# Reshaping a minibinder against a bacterial pyrophosphokinase

The surface this binder covers on bacterial 2-amino-4-hydroxy-6-hydroxymethyldihydropteridine pyrophosphokinase consists largely of loops, with parts of helices and strands. It mixes charged side chains, exposed backbone and nonpolar patches.

Target sequence: MQTVDAYIGLGSNLSDPQEQVTRALQELDSISDTHLMKASGLYVSKPMGPSDQPDYVNAVAKISTSLPPESLLIELQGIEQAHQRQRKDQRWGPRTLDLDIILFGDLQMDTKTLQIPHYGVAEREFVLIPLQELQADLIIPGKGPVEDLIAQLPPYELSRINNQNDQA

Starting binder, 70 residues with two helices: GLRRRLRRLRRQLRRYSRRHAESGARLRELAAEGLADSHRAHTVERDYAYLGPNADRLRRMIAEVERALQ

Structure prediction before any mutation:
Amino acid sequence: MQTVDAYIGLGSNLSDPQEQVTRALQELDSISDTHLMKASGLYVSKPMGPSDQPDYVNAVAKISTSLPPESLLIELQGIEQAHQRQRKDQRWGPRTLDLDIILFGDLQMDTKTLQIPHYGVAEREFVLIPLQELQADLIIPGKGPVEDLIAQLPPYELSRINNQNDQA
Amino acid sequence: GLRRRLRRLRRQLRRYSRRHAESGARLRELAAEGLADSHRAHTVERDYAYLGPNADRLRRMIAEVERALQ
């Protein structure tokens, strides 16, 4: 069995975004031929612009998988759809959960269906900061070390959630 | 210093503005190919929605630094 370490970005700003992301992290471990190896904490940021929208919650997961990237994408889409169906009146509205393949080993690909490394990885503090938490010395193929990419970011506001109410 | 910060902010704005325009063009291409509902289109749409407001924020920050240099 040939396994690859992949990094999955998770994001939500609807329908209890912290719970959406937390449940999705556990569901990654249930994908066939795949195991959750590590997860970052949850990170919160305020939405930009004039609308009154909920805060964004993001996390990154490191998984080990023997699925090809296209098959993994299909599995991730299955999880997204299950989260969307829990809000049965929302199939035509904004998505409740986004799952993205950020990295897939050292692979670089750009097809009509999938781009790896993820198209926006080098500009997203809410991906780069959780990635650094998981692997401080990570090299993003074609882009360089995560720490160098973070150093080049414009100022950002991002807060790590470290609280679990049930254990207080 | 403020001059160094201004040069950095201007570089970042040029990058984000270019990426925002590229994302918009890619969305139009995907829609023309019947792929507007695809995973790829959704991914690009989120980048587009992220890059636009962040470019606006960079413009405001640049204006603040320019005022401070007067």

All structures and binding outcomes here come from computation, and none has been tested in the laboratory. Each round mutates the working design, the best so far, and is judged against it. Residues numbered above 70 belong to the target, and lower numbers are the binder's unless marked otherwise.

## Round 1: E22S and E33L

On the binder's first helix, Glu22 grazes target Tyr119, while Glu33 forms a salt bridge with Lys112. Replacing them with serine and leucine is predicted to diminish binding.

Ser22 remains at the edge of Tyr119, but Leu33 finds no lasting partner. The lost charge pair is the likeliest cost.

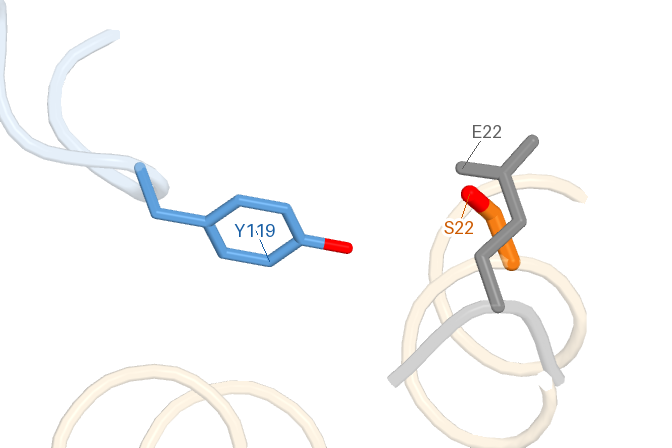
E22S beside Tyr119, with the old side chain gray, the new one orange and target residues blue. Here and below, any dashes link polar atoms that lie close in one sampled model; the text counts only contacts that most of the models share.

## Round 2: R26W and R57Q

Arg26, on the first helix, just reaches target Asp110, and Arg57, on the second, hydrogen-bonds to the Pro155 backbone. The variant comes out behind in the prediction.

Trp26 rests against Tyr119 and Gln57 against target Met48. These contacts apparently fail to repay the loss of backbone bonds from Arg57 to Pro155 and from Gln12 to Gln152.

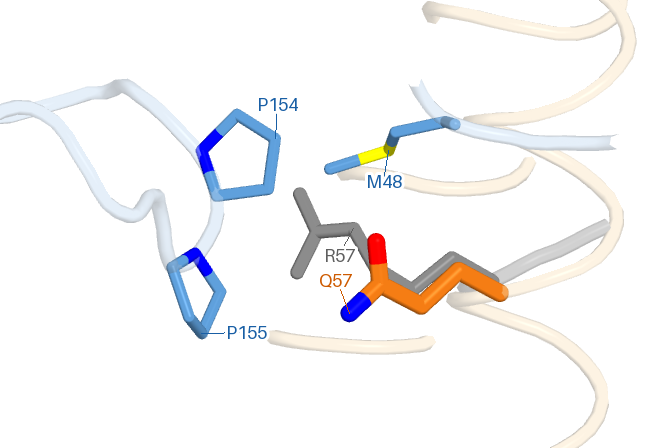
R57Q among target Met48, Pro154 and Pro155.

## Round 3: E22Y and L35H

Glu22 lies at the fringe of target Tyr119, and Leu35, in the binder's connecting loop, brushes Lys112. With tyrosine and histidine here, the design is expected to be a much weaker binder.

It cannot be placed reliably on the target. The faint original contacts do not explain so large an effect.

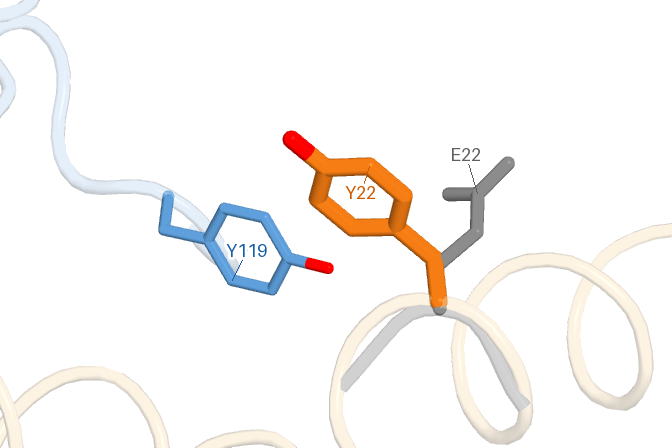
E22Y beside target Tyr119.

## Round 4: S23D and Y50D

Ser23, on the first helix, skims target Tyr119. Tyr50, on the second, leans on Phe126 and hydrogen-bonds to Glu125 and the Glu123 backbone. Making both aspartate is predicted to be highly damaging.

No dependable binding arrangement emerges. Trading an aromatic ring for a negative charge near the target's glutamates is plausibly unfavorable, although Asp23 may contribute.

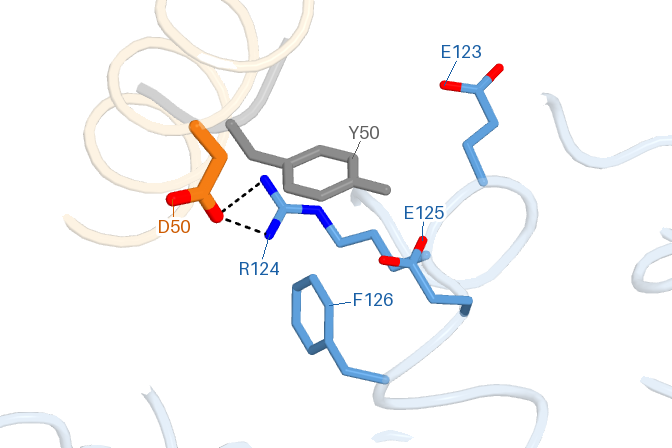
Y50D near target Glu123, Arg124, Glu125 and Phe126.

## Round 5: R15I and R46N

Both arginines form salt bridges, Arg15 from the first helix to target Glu123 and Arg46 from the second to Asp98. This pair of mutations comes out far behind in the prediction.

The binder's placement becomes uncertain, perhaps because each helix gives up a charged anchor at once.

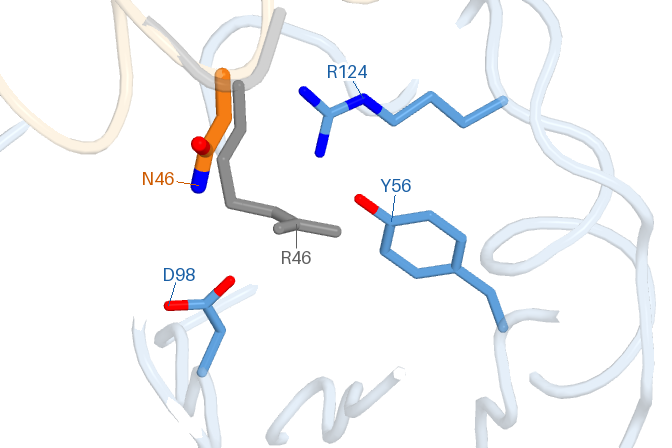
R46N near target Tyr56, Asp98 and Arg124.

## Round 6: R40K and L58E

Early in the second helix, Arg40 pairs with target Asp110, bonds to Gln115 and the Thr111 backbone, and lies along Lys112 and Thr113. Farther along, Leu58 touches Pro154. The mutant is expected to be a weaker binder.

Lys40 keeps the salt bridge but loses Gln115, Glu58 makes no stable contact, and the binder shifts. A carboxylate probably suits the nonpolar proline ring poorly, though either mutation could be responsible.

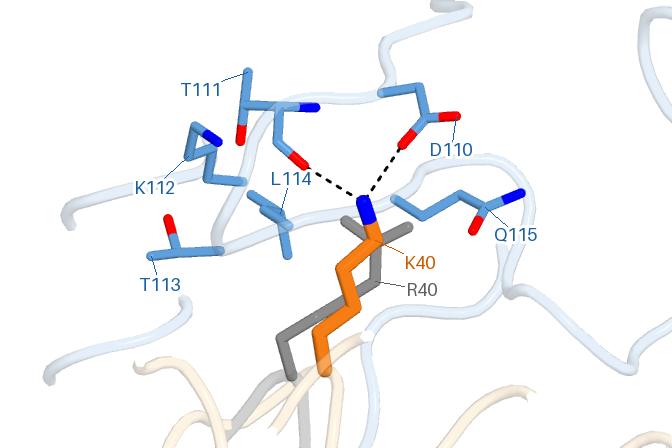
R40K beside the target loop from Asp110 to Gln115.

## Round 7: R46Q and Y50R

Glutamine replaces the arginine paired with target Asp98, and arginine replaces the tyrosine touching Glu123, Glu125 and Phe126. Together they are predicted to diminish binding.

Gln46 still hydrogen-bonds to Asp98, and Arg50 lies against target Tyr56 and Phe126. The salt bridge and tyrosine's hydrogen bonds disappear, along with several first-helix bonds to target backbone, so the replacements seem to be only partial substitutes.

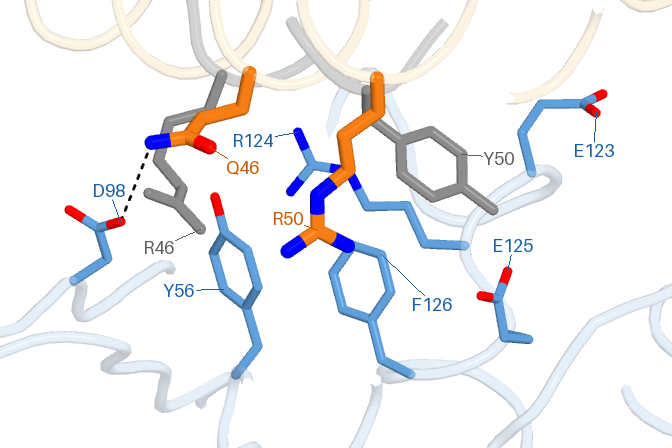
R46Q and Y50R among target Tyr56, Asp98, Glu125 and Phe126.

## Round 8: Y16H and R40P

Tyr16, on the first helix, sits against target Glu123 and Pro154 and bonds to the Glu123 backbone. Arg40 holds the loop beginning at Asp110. The prediction puts this variant far behind.

Its position on the target is unresolved. Proline cannot supply arginine's hydrogen bonds and may distort the helix, while histidine may fall short of tyrosine's partners.

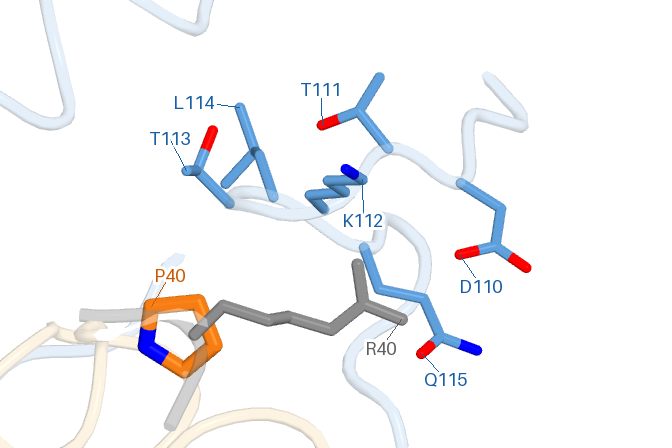
R40P beside target residues Asp110 through Gln115.

## Round 9: R8A and Q12E

These first-helix residues hydrogen-bond to target backbone, Arg8 at Ala151 and Leu153, and Gln12 at Gln152. Gln12 also touches Pro154. Alanine and glutamate are predicted to diminish binding sharply.

No trustworthy complex results. Neither new side chain normally donates hydrogen bonds, which may leave this end of the binder untethered.

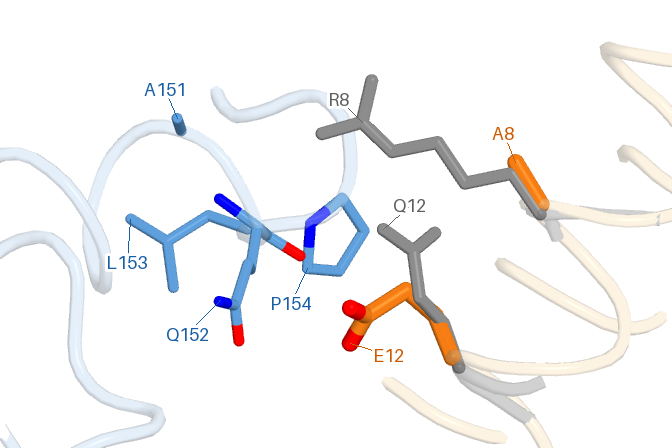
R8A and Q12E near target Ala151, Gln152, Leu153 and Pro154.

## Round 10: H42Y and Y50F

His42, on the second helix, hydrogen-bonds to target Arg95 and Asp98, while Tyr50 bonds to Glu125 and the Glu123 backbone. Enlarging the first ring and removing the second's hydroxyl is predicted to be very damaging.

The variant has no reliable placement. Tyrosine may fit histidine's polar site badly, but this round cannot separate that from the missing hydroxyl.

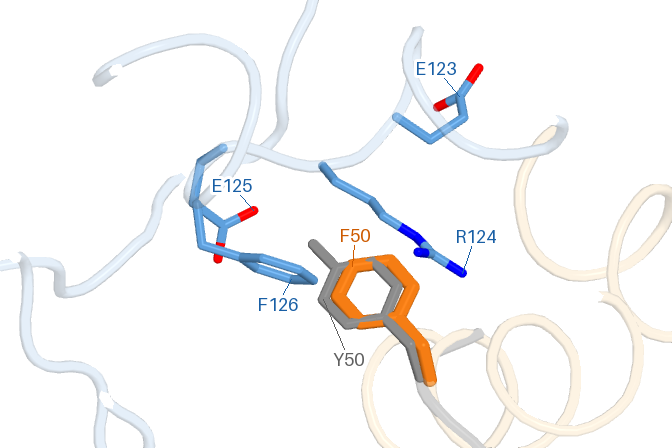
Y50F near target Glu123, Arg124, Glu125 and Phe126.

## Round 11: P53F

Pro53 sits within the second helix and touches target Met48. Phenylalanine here is predicted to boost binding, and P53F enters the working design.

Phe53 keeps the same partner. Elsewhere, Ser23 settles against Tyr119, and Gln12 and Asp47 gain bonds to target backbone, though Tyr50 loses its bond to Glu123. The aromatic ring probably covers methionine better, and removing proline may steady the helix.

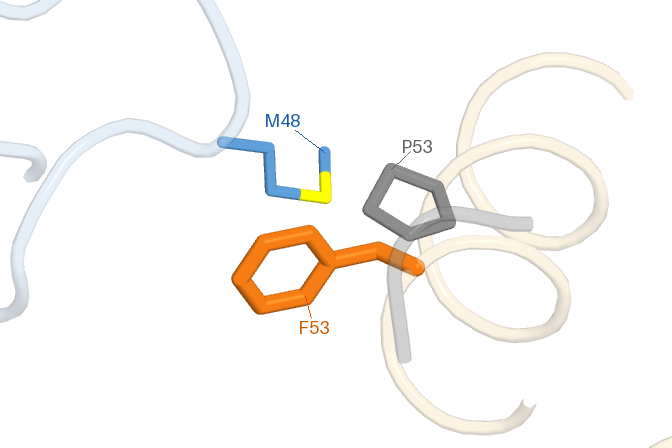
P53F beside target Met48.

## Round 12: T43L and R57V

On the second helix, Thr43 rests against target His118 and Arg57 bonds to the Pro155 backbone. With both made nonpolar, a far weaker binder is expected.

The modelled complex is too uncertain to give contacts. Leucine may crowd His118, and valine cannot replace arginine's hydrogen bond.

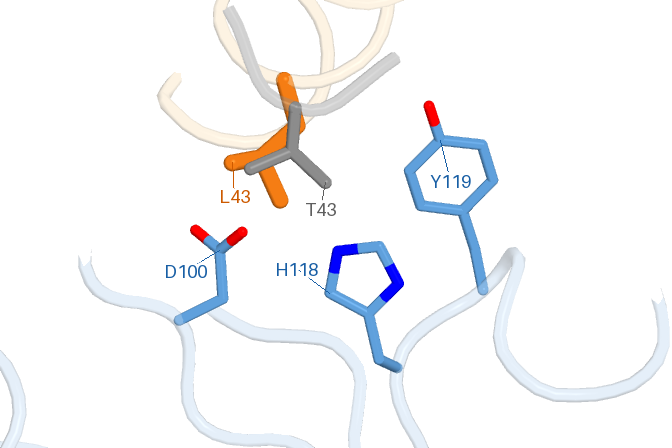
T43L among target Asp100, His118 and Tyr119.

## Round 13: S23D and H39V

Ser23 now contacts target Tyr119, and His39, early in the second helix, meets Leu73. The double mutant comes out far behind in the prediction.

Asp23 adds a hydrogen bond to Tyr119, but Val39 loses Leu73 and only grazes Gln77 and Thr113. Arg8, Tyr16 and Arg19 also lose contacts. Valine may be too short, and Asp23 may disturb its neighbors. Both variants carrying S23D fare badly, though neither isolates it.

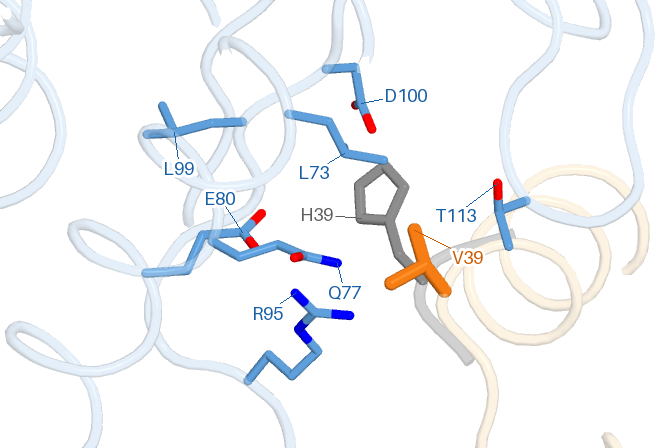
H39V near target Leu73, Gln77 and Thr113.

## Round 14: R26G and F53L

Arg26 lightly brushes target Asp110 and Tyr119, and Phe53 covers target Met48. Glycine and leucine are predicted to be tolerated, with no clear change, so the working design stays as it is.

Gly26 has no steady partner, while Leu53, joined by Asn54, contacts target Met48. This suggests that position 53 can use a sizable nonpolar side chain, aromatic or not.

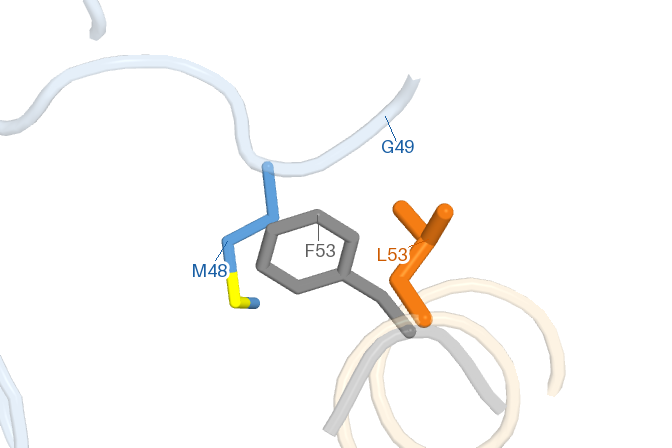
F53L beside target Met48 and Gly49.

## Round 15: R40N and Y48H

Arg40 bridges to target Asp110 and bonds to Thr111 and Gln115, whereas binder Tyr48, on the same helix, has no lasting target contact. The mutations are predicted to be advantageous, and both are carried forward.

Asn40 hydrogen-bonds to the backbone of Thr111, Lys112, Leu114 and Gln115, and Arg26 now reaches Gln115 and Tyr119. A short amide seems to fit this loop well enough to outweigh the lost salt bridge. His48 also lacks a target contact, but an indirect contribution remains possible.

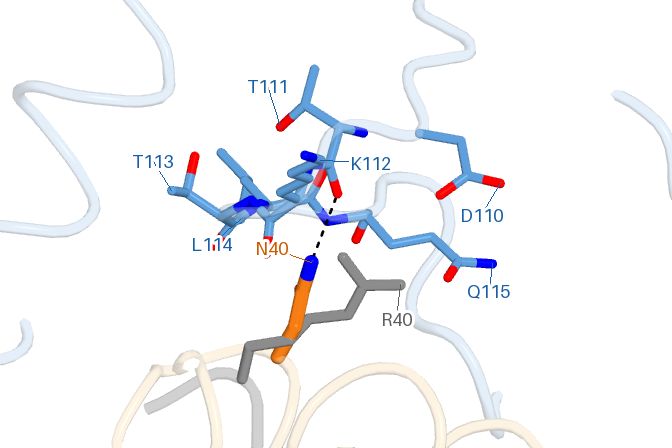
R40N beside the target loop from Asp110 to Gln115.

## Round 16: Y50F

Tyr50 now lies against target Met48, Arg124 and Phe126 and bonds to Glu125. Removing its hydroxyl comes out about level in the prediction, and the working design keeps tyrosine.

Phe50 preserves the ring's contacts and adds Glu123, so the ring appears to matter more than the hydrogen bond. That casts suspicion on H42Y in round 10, although the surrounding sequence differs.

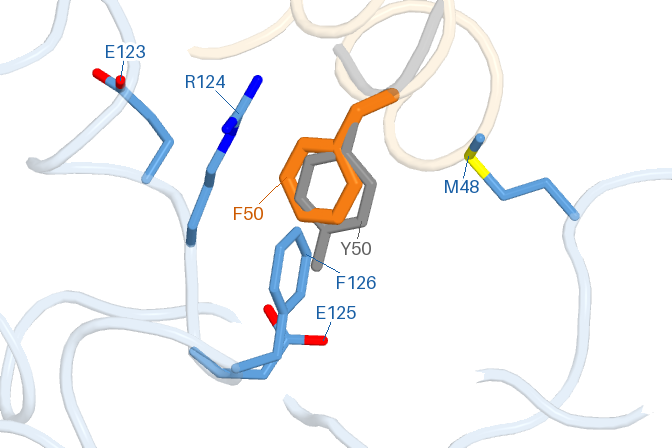
Y50F among target Met48, Arg124, Glu125 and Phe126.

## Round 17: Q12N and D47M

Gln12 bonds to the backbone of target Gln152 and Leu153 and touches Pro154. Asp47, on the second helix, contacts Tyr119 and pairs with Arg124, close to negatively charged Glu123. The variant is expected to be a stronger binder and becomes the working design.

Asn12 keeps only Pro154. Met47 lies across Tyr119, Gly120 and Arg124, and Tyr50 regains its bond to the Glu123 backbone. Broader packing and relief from charge repulsion probably outweigh the lost bonds, though neither mutation is tested alone.

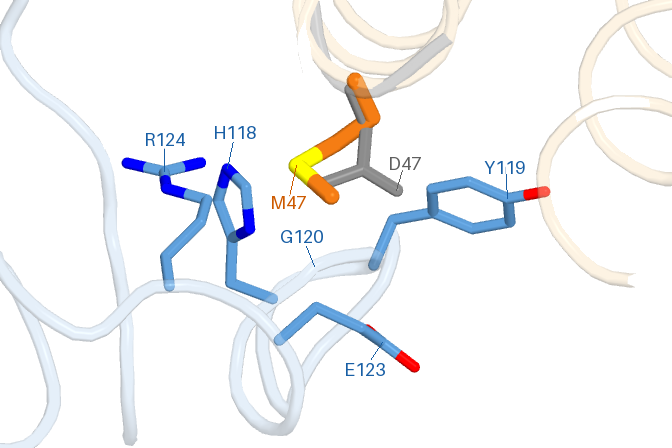
D47M among target Tyr119, Gly120, Glu123 and Arg124.

## Round 18: R57K and L58F

Arg57 bonds to the backbone of target Pro155, and Leu58 rests on Pro154. Lysine and phenylalanine are predicted to diminish binding greatly.

Both keep their partners, yet Leu9 loses Pro155, Asn12 loses Pro154, and Tyr16 loses its bond to Glu123. The bulkier Phe58 may push the first helix away, although Lys57 could share the blame.

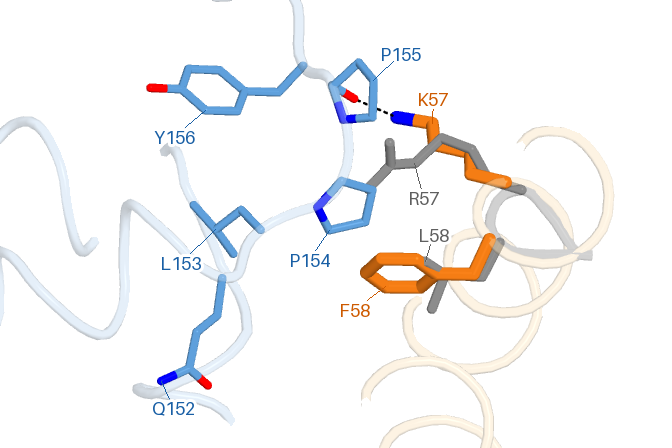
R57K and L58F beside target residues Gln152 through Tyr156.

## Round 19: R19Y and M47G

Arg19, on the first helix, hydrogen-bonds to target Tyr119 and forms a salt bridge with Glu123. Met47 covers Tyr119, Gly120 and Arg124. The prediction leaves this mutant far behind.

Tyr19 merely rests on Glu123, Gly47 scarcely reaches Arg124, and Arg15 loses its own bridge to Glu123. Removing charge pairing and packing together likely undermines the center of the interface.

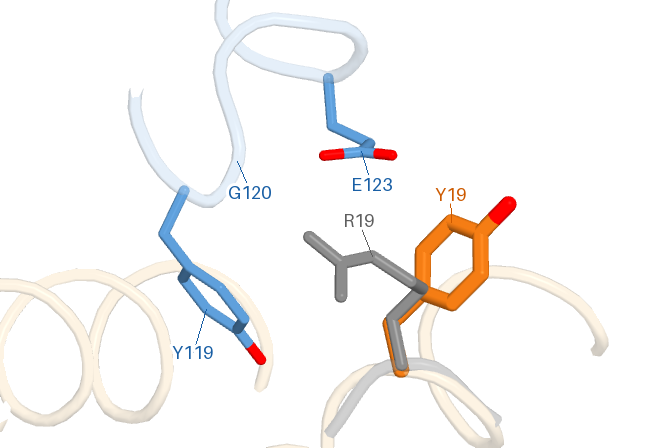
R19Y near target Tyr119, Gly120 and Glu123.

## The design with Q12N, R40N, D47M, Y48H and P53F

The best design is the one from round 17. It comes out far ahead of the start in the prediction, with a confidently modelled interface.

Final sequence: GLRRRLRRLRRNLRRYSRRHAESGARLRELAAEGLADSHNAHTVERMHAYLGFNADRLRRMIAEVERALQ

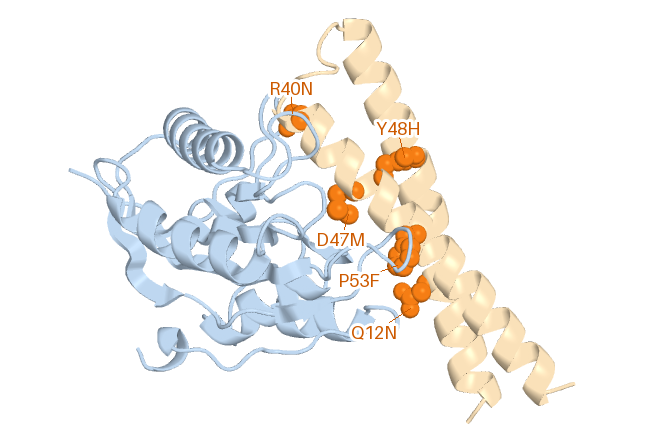
The final complex, with the target pale blue, the binder pale orange and side chains that differ from the start as orange spheres.

## What this target wants from a binder

At the center, the predictions favor binder arginines at 15 and 19 facing target Glu123, with Tyr16 alongside. They favor methionine over aspartate at 47, against Tyr119 and Arg124, an aromatic ring at 50 beside Phe126, and phenylalanine or leucine at 53 over target Met48. Only P53F shows a predicted gain on its own, so most other preferences are inferred from paired mutations.

Around this center, the favored contacts are largely polar. Asn40 engages the backbone of the loop around Thr111, His42 and Arg46 face the acidic strand around Asp98, and Glu33 pairs with Lys112. Arg8 and Arg57 hold the backbone from Ala151 to Pro155, while Leu58 rests on Pro154.

The predictions disfavor variants that put acidic residues at binder positions 12, 23, 50 or 58, proline at 40 or glycine at 47, and those that enlarge 22, 42, 43 or 58. Salt bridges appear worth keeping unless the replacement offers a closer fit, as the backbone bonds at 40 and the nonpolar packing at 47 seem to do.